# Swaps at an antibody interface with a T5orf172 domain

The target is a T5orf172 domain-containing protein from *Rhizobium*.

Target sequence: MPTVKDDYLYVLTHPLYPNLCKIGKTFRPKERLSTYNTSDPYRRFTFAHVEPVFDKNLGEKVVHGLLASFRIGRTEWFRCHPDDAVRTLRSIHASTFVTE

Starting antibody Fv, each chain numbered sequentially from its first residue: VH: EVQLQESGPSLVKPSQTLSLTCSVTGDSVRDGIWSWIRKFPGNKLEYMGYIRFNDYTNYHPSLKSRISITRDTSKNQYYLQLNSVTTEDTATYYCARYLLDYWGQGTSVTVSS VL: DIVLTQSPATLSVTPGDSVSLSCRASQSVDVFLHWYQQKSHESPRLLIKYAKYRMSGIPSRFSGSGSGTDFTLSINSVETEDFGMYFCQQDQSFPYTFGGGTKLEIK

This is the structural model for those sequences.
């Protein structure tokens, strides 16, 4: 059975920045992507990946920590190819936790 | 099912290089992050370092001058080399997935003349 | 490096007793503190991830709590298979470190 689908991590990309990505969290991936695209006149933001997770706040902290050396300033953007960010998400989010 | 298995010599002489292999099944060495940990006599555990995609590595500062972790994605294996060993490197060596949720069974290495 | 201090070093108990094992970090590790069991001649077994999340297959008598610098592993009604070494481990800051361990032994 999949986990509750209200918590997600995503890898946001834009074609102008093919070797960068933003890693974020959301309850509603479709609405989150739509909001990003209100800031782009050509609506070219996409999610390279959306990962259901047990705890999006914890998951985001873990991924941001592992990729910290690639972070751009104090933003949530990373000098990290989207494929590598996806590999990072998959490497730290096992579906084997049991919550109490 | 993810499984890891260490292999290599059980006895190494001082000043030599310790070389160990971890064979992985049920998961991809290419796409994951993979660790080496050792346990000294007296139950002291040390996280030695990891390797991830694009061959990026991170090593315990105390080992940085002597350690190398590499991988061969075609064999689904990754490796530990520890140069210039001393008797203080005597330990049980484990390979493990980055989450430390899957470990090999461990291989005992003695450094002795 | 973040030092994890586990106490007590040894707990001698009778099966059925409830126990708490302490892990104290030298600086905050937030919730990035994990618990392992290691029995003689076995590999470490991950029990609790991120301070409080029990891994699949781990009996419900094991629970974890804490954040920041003070963490506790609780075992409610110890069973004979629970005797062995227990380690905490942090991955907030590299190098990742383990505590010195608590030996849980039969009284």
């Amino acid at each position: 059975m999949p986990t509750v689908k209200d918590d997600y991590l995503y890898v946001l990309t834009h074609p102008l920045y093919p070797n960068l990505c933003k890693i974020g969290k959301t309850f509603r991936p479709k609405e989150r992507l739509s909001t990003y695209n209100t800031s782009d006149p050509y609506r070219r933001f996409t999610f390279a990946h959306v990962e259901p997770v047990f705890d999006k706040n914890l998951g985001e902290k873990v991924v941001h920590g592992l990729l910290a050396s690639f972070r751009i300033g104090r933003t949530e953007w990373f000098r990290c190819h989207p494929d590598d960010a996806v590999r990072t998400l998959r490497s730290i989010h096992a579906s084997t936790f049991v919550t109490e | 099912e993810v499984q890891l298995q260490e292999s290599g010599p059980s006895l190494v002489k001082p000043s030599q290089t310790l070389s160990l292999t971890c064979s992985v099944t049920g998961d991809s060495v290419r796409d994951g992050i993979w660790s080496w940990i050792r346990k000294f006599p007296g139950n002291k555990l040390e996280y030695m370092g990891y390797i991830r995609f694009n061959d990026y590595t991170n090593y315990h500062p105390s080992l940085k001058s002597r350690i190398s972790i590499t991988r061969d994605t075609s064999k689904n294996q990754y490796y530990l080399q520890l140069n210039s060993v001393t008797t203080e490197d005597t330990a049980t060596y484990y390979c493990a997935r980055y989450l430390l949720d899957y470990w090999g069974q461990g291989t005992s290495v003695t450094v002795s003349s | 490096d973040i030092v994890l201090t586990q106490s007590p070093a040894t707990l001698s108990v009778t099966p059925g007793d409830s126990v708490s094992l302490s892990c104290r970090a030298s600086q905050s590790v937030d919730v990035f503190l994990h618990w392992y069991q290691q029995k003689s001649h076995e590999s470490p077994r991950l029990l609790i991830k991120y301070a409080k999340y029990r891994m699949s297959g781990i009996p419900s008598r094991f629970s974890g709590s804490g954040s920041g610098t003070d963490f506790t592993l609780s075992i409610n009604s110890v069973e004979t298979e629970d005797f062995g070494m227990y380690f905490c481990q942090q991955d907030q800051s590299f190098p990742y470190t383990f505590g010195g361990g608590t030996k849980l032994e039969i009284k």

Structures and outcomes alike were computed, not measured, so the binding effects described here may differ from what experiments would show.

## Trial 1: L:D30T, L:Y50F and L:R54D

The starting design was the first reference. In it, L:D30 formed a salt bridge with the target's K61, and L:Y50 lay against L58, V62 and F97 of the target. L:R54 paired with the target's E100, and its backbone hydrogen-bonded to the backbone of V98. The three swaps came together.

Modelled in complex with the target, the triple variant was seemingly a much weaker binder, and the reference stood. The model gave no reliable placement for the new side chains, so their contacts can't be read. One plausible factor is charge, since L:R54D puts an acid where a base had faced the target's E100.

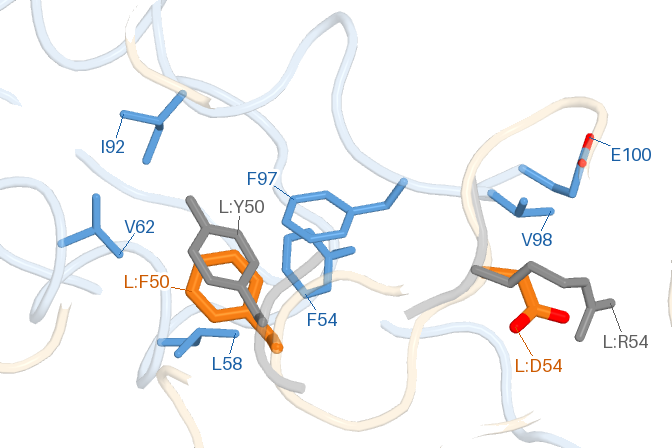
Close-up of L:Y50F and L:R54D, with the old side chains in gray, the new ones in orange and target residues including L58, V62, F97 and E100 in blue. Only one of the repeated predictions is pictured each time, with dashes for its possible hydrogen bonds; the description keeps to bonds found in a majority of the models.

## Trial 2: H:D31S, H:Y56K and H:L99Y

H:D31 made a salt bridge with the target's R87. H:Y56 only grazed the target's S69, while H:L99 sat against I92 and A94.

The prediction was that this trio makes the antibody bind the target far worse, so the reference was kept. Again the modelled interface was too uncertain to show what the new residues touched. Losing the negative charge opposite the target's R87 may have contributed, but the trial can't separate the three swaps.

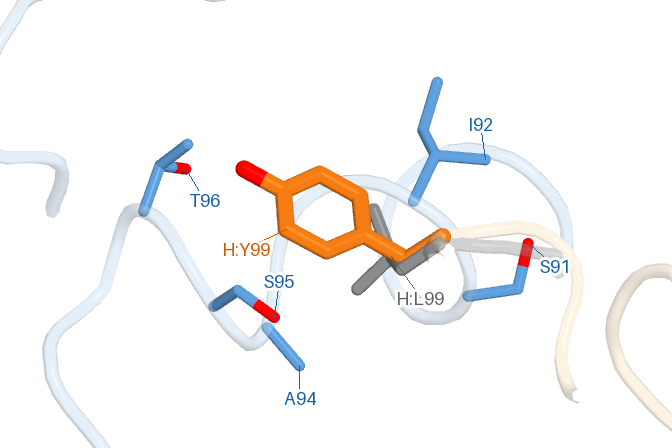
Close-up of H:L99Y beside target residues S91, I92, A94, S95 and T96.

## Trial 3: L:K49L

L:K49, a framework residue, rested against the target's F97. This swap was made alone.

With L:K49L, the antibody was predicted to grip the target about the same, and the reference did not change. L:L49 still lay against F97, though L:M55 lost its own contact with that residue. The likely reason is that the lysine's charge had no partner on the target, so a greasy side chain could stand in for it.

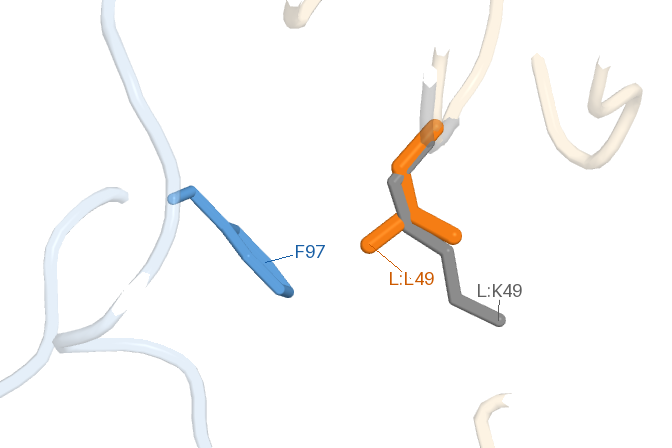
Close-up of L:K49L beside the target's F97.

## Trial 4: H:R52M and H:Y56H

H:R52 lay against the target's F70, and nearby H:Y56 made only slight contact with S69.

What this pair does to binding, by the model's estimate, is strengthen it. Both swaps were carried into the reference. H:H56 now packed on F70, while H:M52 made only light contact with L66, L67 and T88. The histidine seems to have taken over the arginine's place on F70, though the trial doesn't show which swap mattered more.

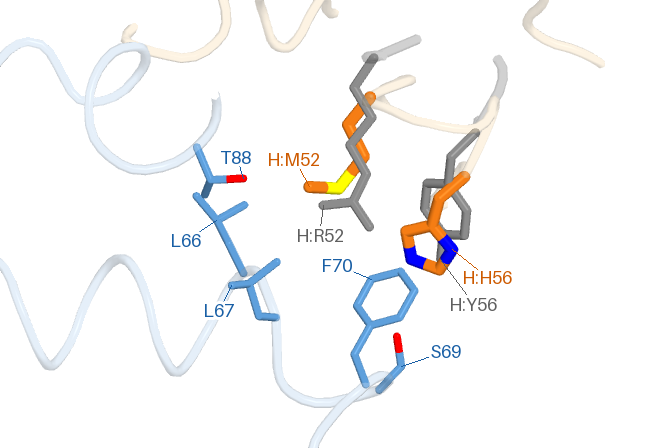
Close-up of H:R52M and H:Y56H, with target residues L66, L67, S69, F70 and T88.

## Trial 5: L:Y50N and L:S56K

L:Y50 still covered the target's L58, V62 and F97. The side chain of L:S56 sat at the edge, close to T96 and V98 but hardly touching them.

The model estimated that the two swaps together greatly diminished binding, and the reference stayed as it was. L:N50 kept only L58, L:K56 merely skimmed V98, and L:Y53 lost its contact with F97. A small polar asparagine probably covers this greasy surface poorly, although L:S56K may also have done harm.

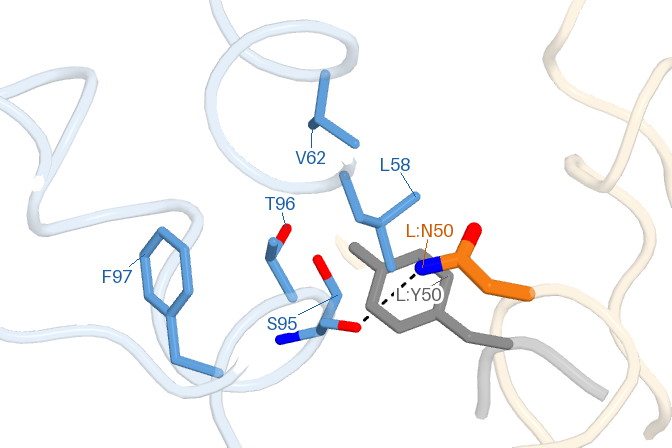
Close-up of L:Y50N, with target residues L58, V62, S95, T96 and F97.

## Trial 6: H:F53I, H:N54E and L:F32I

H:F53 reached the target's L67, F70, C80 and D84, and H:N54 hydrogen-bonded to D84. On the light chain, L:F32 lay against L58, K61 and V62.

The triple variant, modelled with the target, was seemingly no different as a binder, so the reference was retained. H:I53 kept F70 and D84, and L:I32 kept L58 and K61. H:E54 placed a negative charge near the target's acidic D84, which should be unfavorable. New contacts from H:Y98 to I92 and from L:V31 to L58 may have offset that.

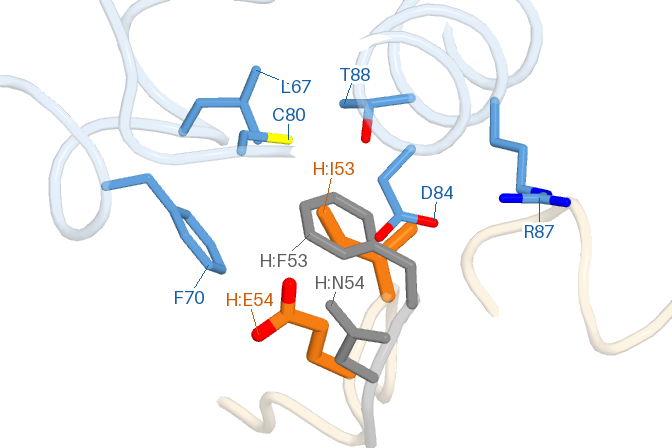
Close-up of H:F53I and H:N54E, with target residues L67, F70, C80, D84, R87 and T88.

## Trial 7: L:V31P, L:Y50W and L:Y53R

L:V31 brushed the target's L58. L:Y50 covered L58, V62 and F97, and L:Y53 lay against F54, F97 and T99.

For this variant the prediction was that the swaps make it bind the target worse, and none was adopted. L:W50 held all of the tyrosine's contacts, and L:P31 still brushed L58. L:R53 gained a salt bridge with the target's D55 but gave up F97 and T99. Elsewhere, L:D30 lost its salt bridge with K61. One new ion pair apparently did not make up for the lost contacts, though no single swap can be blamed.

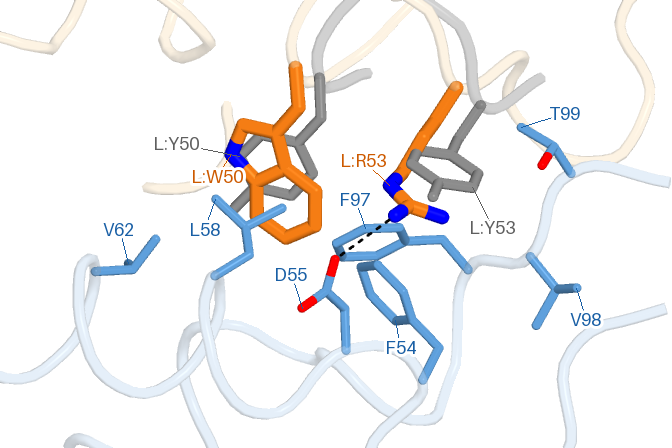
Close-up of L:Y53R and L:Y50W, with target residues including F54, D55, L58, V62 and F97.

## Trial 8: H:Y102F

H:Y102 had no lasting contact with the target. The swap removes only its hydroxyl group.

With H:Y102F, the antibody was expected to grip the target about as well as before, and the reference was left alone. H:F102 also stayed clear of the target, while neighboring H:D101 picked up a hydrogen bond to S95. A small change at a residue that doesn't touch the target would be expected to matter little.

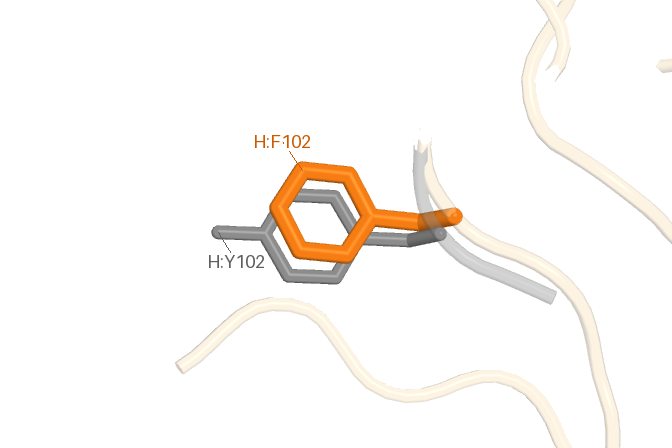
Close-up of H:Y102F, where no target residue is close enough to be drawn.

## Trial 9: H:Y50K

H:Y50 only skimmed the target's L66.

What H:Y50K does to predicted binding is leave it much as it was, so the tyrosine remained in the reference. H:K50 touched L66 just as lightly. The salt bridge between L:R54 and the target's E100 disappeared from the model, with no clear cost. The position seems too marginal for the change of side chain to count.

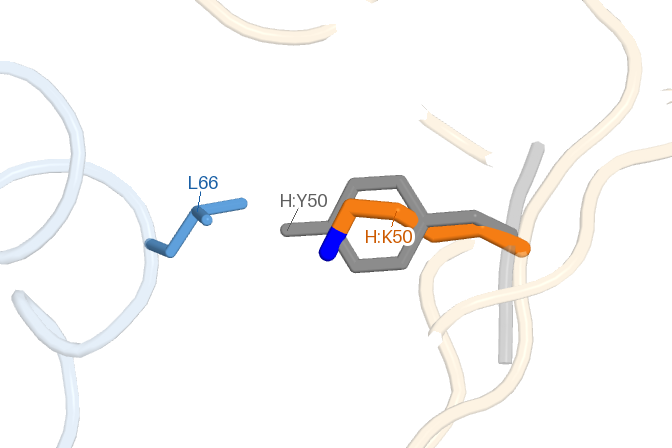
Close-up of H:Y50K beside the target's L66.

## Trial 10: H:L99P, L:F32L and L:F94R

H:L99 lay against the target's I92, and L:F32 against L58, K61 and V62. L:F94 had no steady contact with the target.

The model estimated that the three swaps together boosted binding, and all three entered the reference. The side chain of L:R94 hydrogen-bonded to the backbone of the target's G65, a contact the phenylalanine could not make. L:L32 kept only K61, and H:P99 sat lightly near S91 and A94. L:Q92 gained a hydrogen bond to K61, while H:N54 lost its own to D84. The new polar contacts may explain the gain, but the swaps were not tested apart.

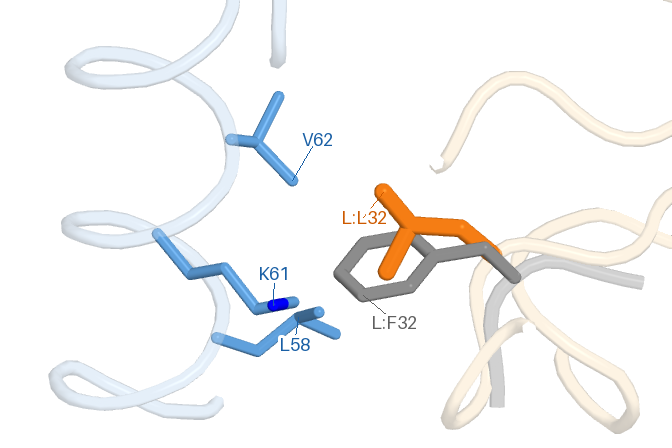
Close-up of L:F32L, with target residues L58, K61 and V62.

## Trial 11: H:Y98G, L:Y53L and L:M55L

H:Y98 packed on the target's L66. L:Y53 lay against F97 and T99, and L:M55 against S95 and F97.

In complex with the target, this variant was modelled as seemingly a weaker binder, and the reference held. H:G98 touched nothing steadily, as expected of a residue with no side chain to offer. L:L53 kept F97 and gained F54 but lost T99, while L:L55 matched the methionine's contacts. The emptied spot at H:98 is the plainest loss, though not a proven cause.

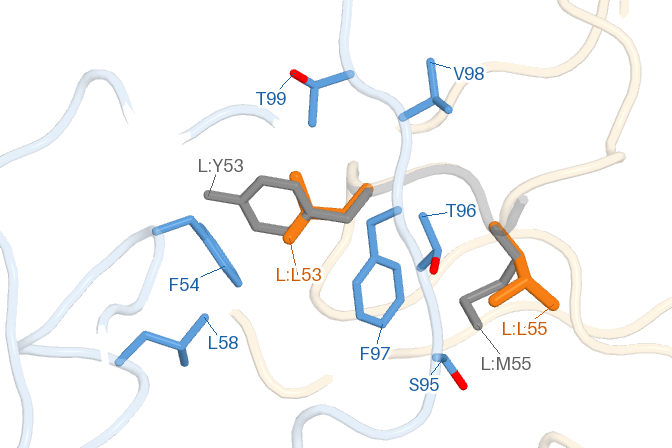
Close-up of L:Y53L and L:M55L, with target residues including F54, S95, F97 and T99.

## Trial 12: L:R54N

In the current reference, L:R54 met the target through a hydrogen bond from its backbone to the backbone of V98.

The prediction was that L:R54N makes the antibody bind the target no differently, and the arginine stayed. The bond to V98 was no longer seen, and L:N54 had no steady contact. The contacts alone don't explain why that loss cost nothing.

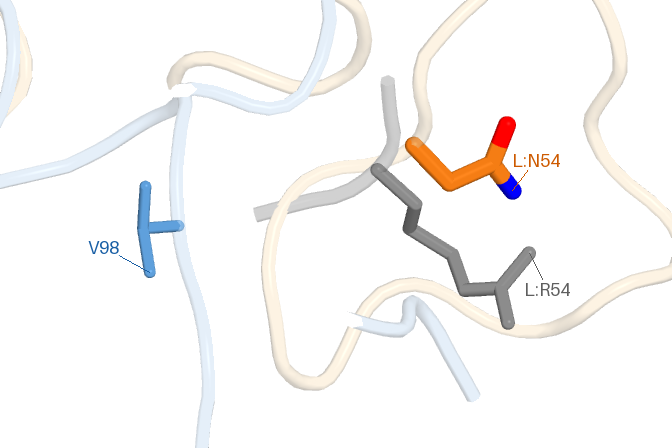
Close-up of L:R54N beside the target's V98.

## Trial 13: H:F53N and H:H56T

H:F53 packed on the target's L67, F70, C80 and D84. H:H56 packed on F70 and S69 and hydrogen-bonded to S69.

With both swaps, the antibody was predicted to grip the target worse, so neither was kept. H:N53 formed hydrogen bonds to T88 and to the backbone of D84, but it no longer covered L67, F70 or C80. H:T56 held on to F70 alone. Polar contacts probably did not repay the lost hydrophobic cover.

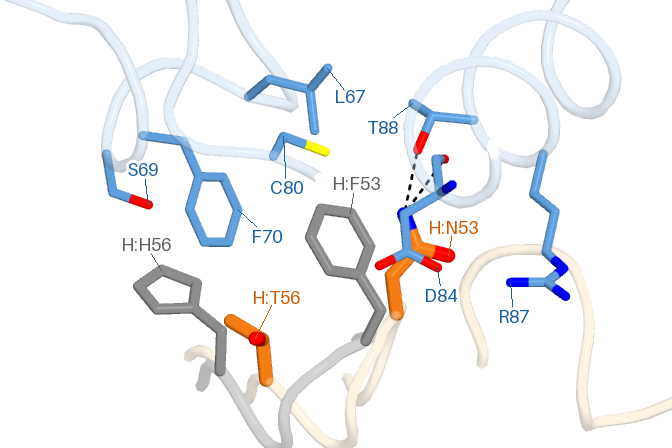
Close-up of H:F53N and H:H56T, with target residues including L67, S69, F70, D84 and T88.

## Trial 14: H:N54R

H:N54 was only in light contact with the target's D84. This swap was made alone.

What H:N54R does to binding, as modelled, is strengthen it, and it joined the reference. H:R54 packed on D84 and formed a salt bridge with it, while H:H56 lost its hydrogen bond to S69. Opposite charges are the likely reason, and here no other swap shares the credit.

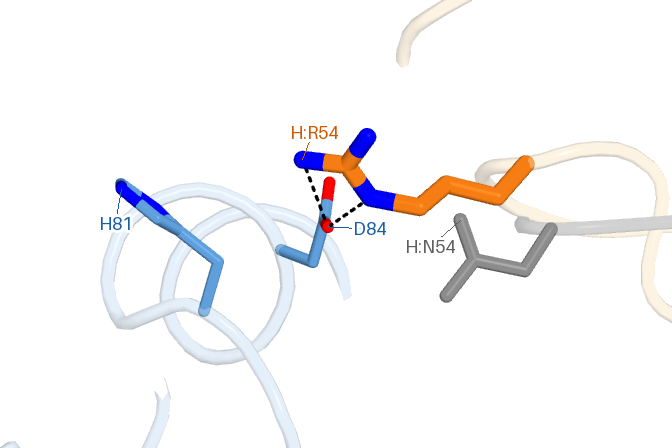
Close-up of H:N54R, with target residues H81 and D84.

## Trial 15: H:R97L, H:Y98L and L:R94I

H:R97 lay against the target's H93, and H:Y98 against L66, S91 and I92. The side chain of L:R94 hydrogen-bonded to the backbone of G65.

The model estimated that this trio diminished binding severely, and the reference was unchanged. None of the three new residues kept a steady contact with the target. L:I94 has no polar group in its side chain to replace the arginine's hydrogen bond, but the losses came together and can't be ranked.

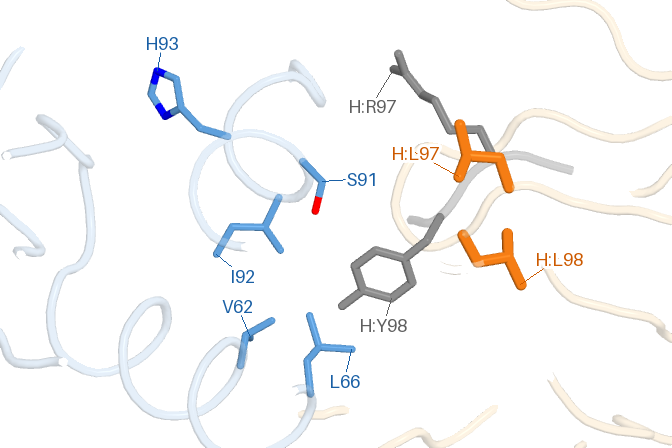
Close-up of H:Y98L and H:R97L, with target residues V62, L66, S91, I92 and H93.

## Trial 16: H:H56W and L:Y53Q

H:H56 packed on the target's F70, and L:Y53 on F54, F97 and T99.

The double variant, modelled with the target, was seemingly a far weaker binder, so the reference stood. H:W56 still packed on F70, but L:Q53 did little more than brush L58. Contacts from H:Y98 to S91 and from L:Y50 to F54 also went. Glutamine, polar and not aromatic, is probably a poor substitute for tyrosine here, though the tryptophan's share is unknown.

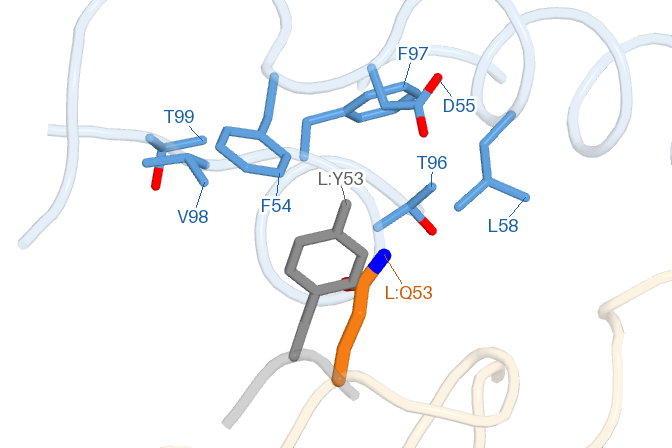
Close-up of L:Y53Q, with target residues including F54, D55, L58, F97 and T99.

## The final design

The best design was the reference reached in trial 14. It carries H:R52M, H:Y56H, H:L99P, H:N54R, L:F32L and L:F94R, and is predicted to bind far better than the starting antibody.

Final design: VH: EVQLQESGPSLVKPSQTLSLTCSVTGDSVRDGIWSWIRKFPGNKLEYMGYIMFRDHTNYHPSLKSRISITRDTSKNQYYLQLNSVTTEDTATYYCARYPLDYWGQGTSVTVSS VL: DIVLTQSPATLSVTPGDSVSLSCRASQSVDVLLHWYQQKSHESPRLLIKYAKYRMSGIPSRFSGSGSGTDFTLSINSVETEDFGMYFCQQDQSRPYTFGGGTKLEIK

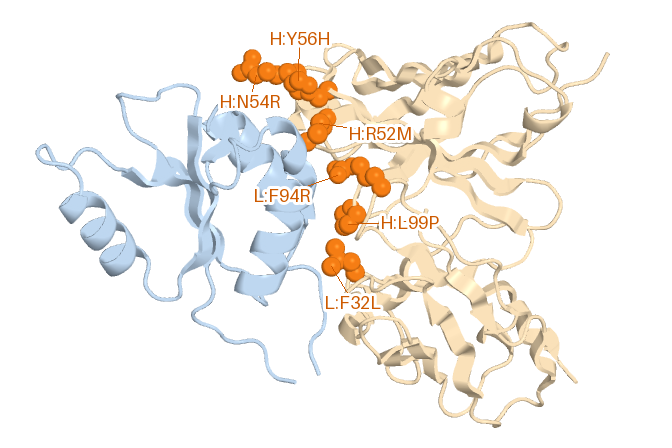
The whole final complex, with the target in pale blue, the antibody in pale orange and the side chains that differ from the start as orange spheres.

## What this target wants from a binder

The predictions favor greasy, mostly aromatic cover over the target's hydrophobic surface, with charges placed opposite its charged residues. On the light chain, L:Y50 and L:Y53 cover F54, L58, V62 and F97. Every variant that replaced either one was predicted to be worse, though always alongside other swaps. On the heavy chain, H:Y98 serves L66, S91 and I92, and glycine or leucine there appeared only in weaker variants. H:53 wants a hydrophobic side chain over F70. Isoleucine was tolerated there, while asparagine came with a loss.

The clearest charge lesson is at H:54, where arginine alone improved predicted binding by pairing with the target's D84. L:D30 opposite K61 and H:D31 opposite R87 look worth keeping, but their replacements were tested only in groups. L:R94, which reaches the backbone of G65, and H:H56, which packs on F70, both arrived in improved designs, again with company.

Some positions leave room. L:K49L, L:R54N, H:Y50K and H:Y102F each changed little when tested alone. What to avoid is small or polar residues in the greasy patches, and probably an acid near D84 or E100. A new hydrogen bond or salt bridge bought by uncovering hydrophobic surface looks like a poor trade.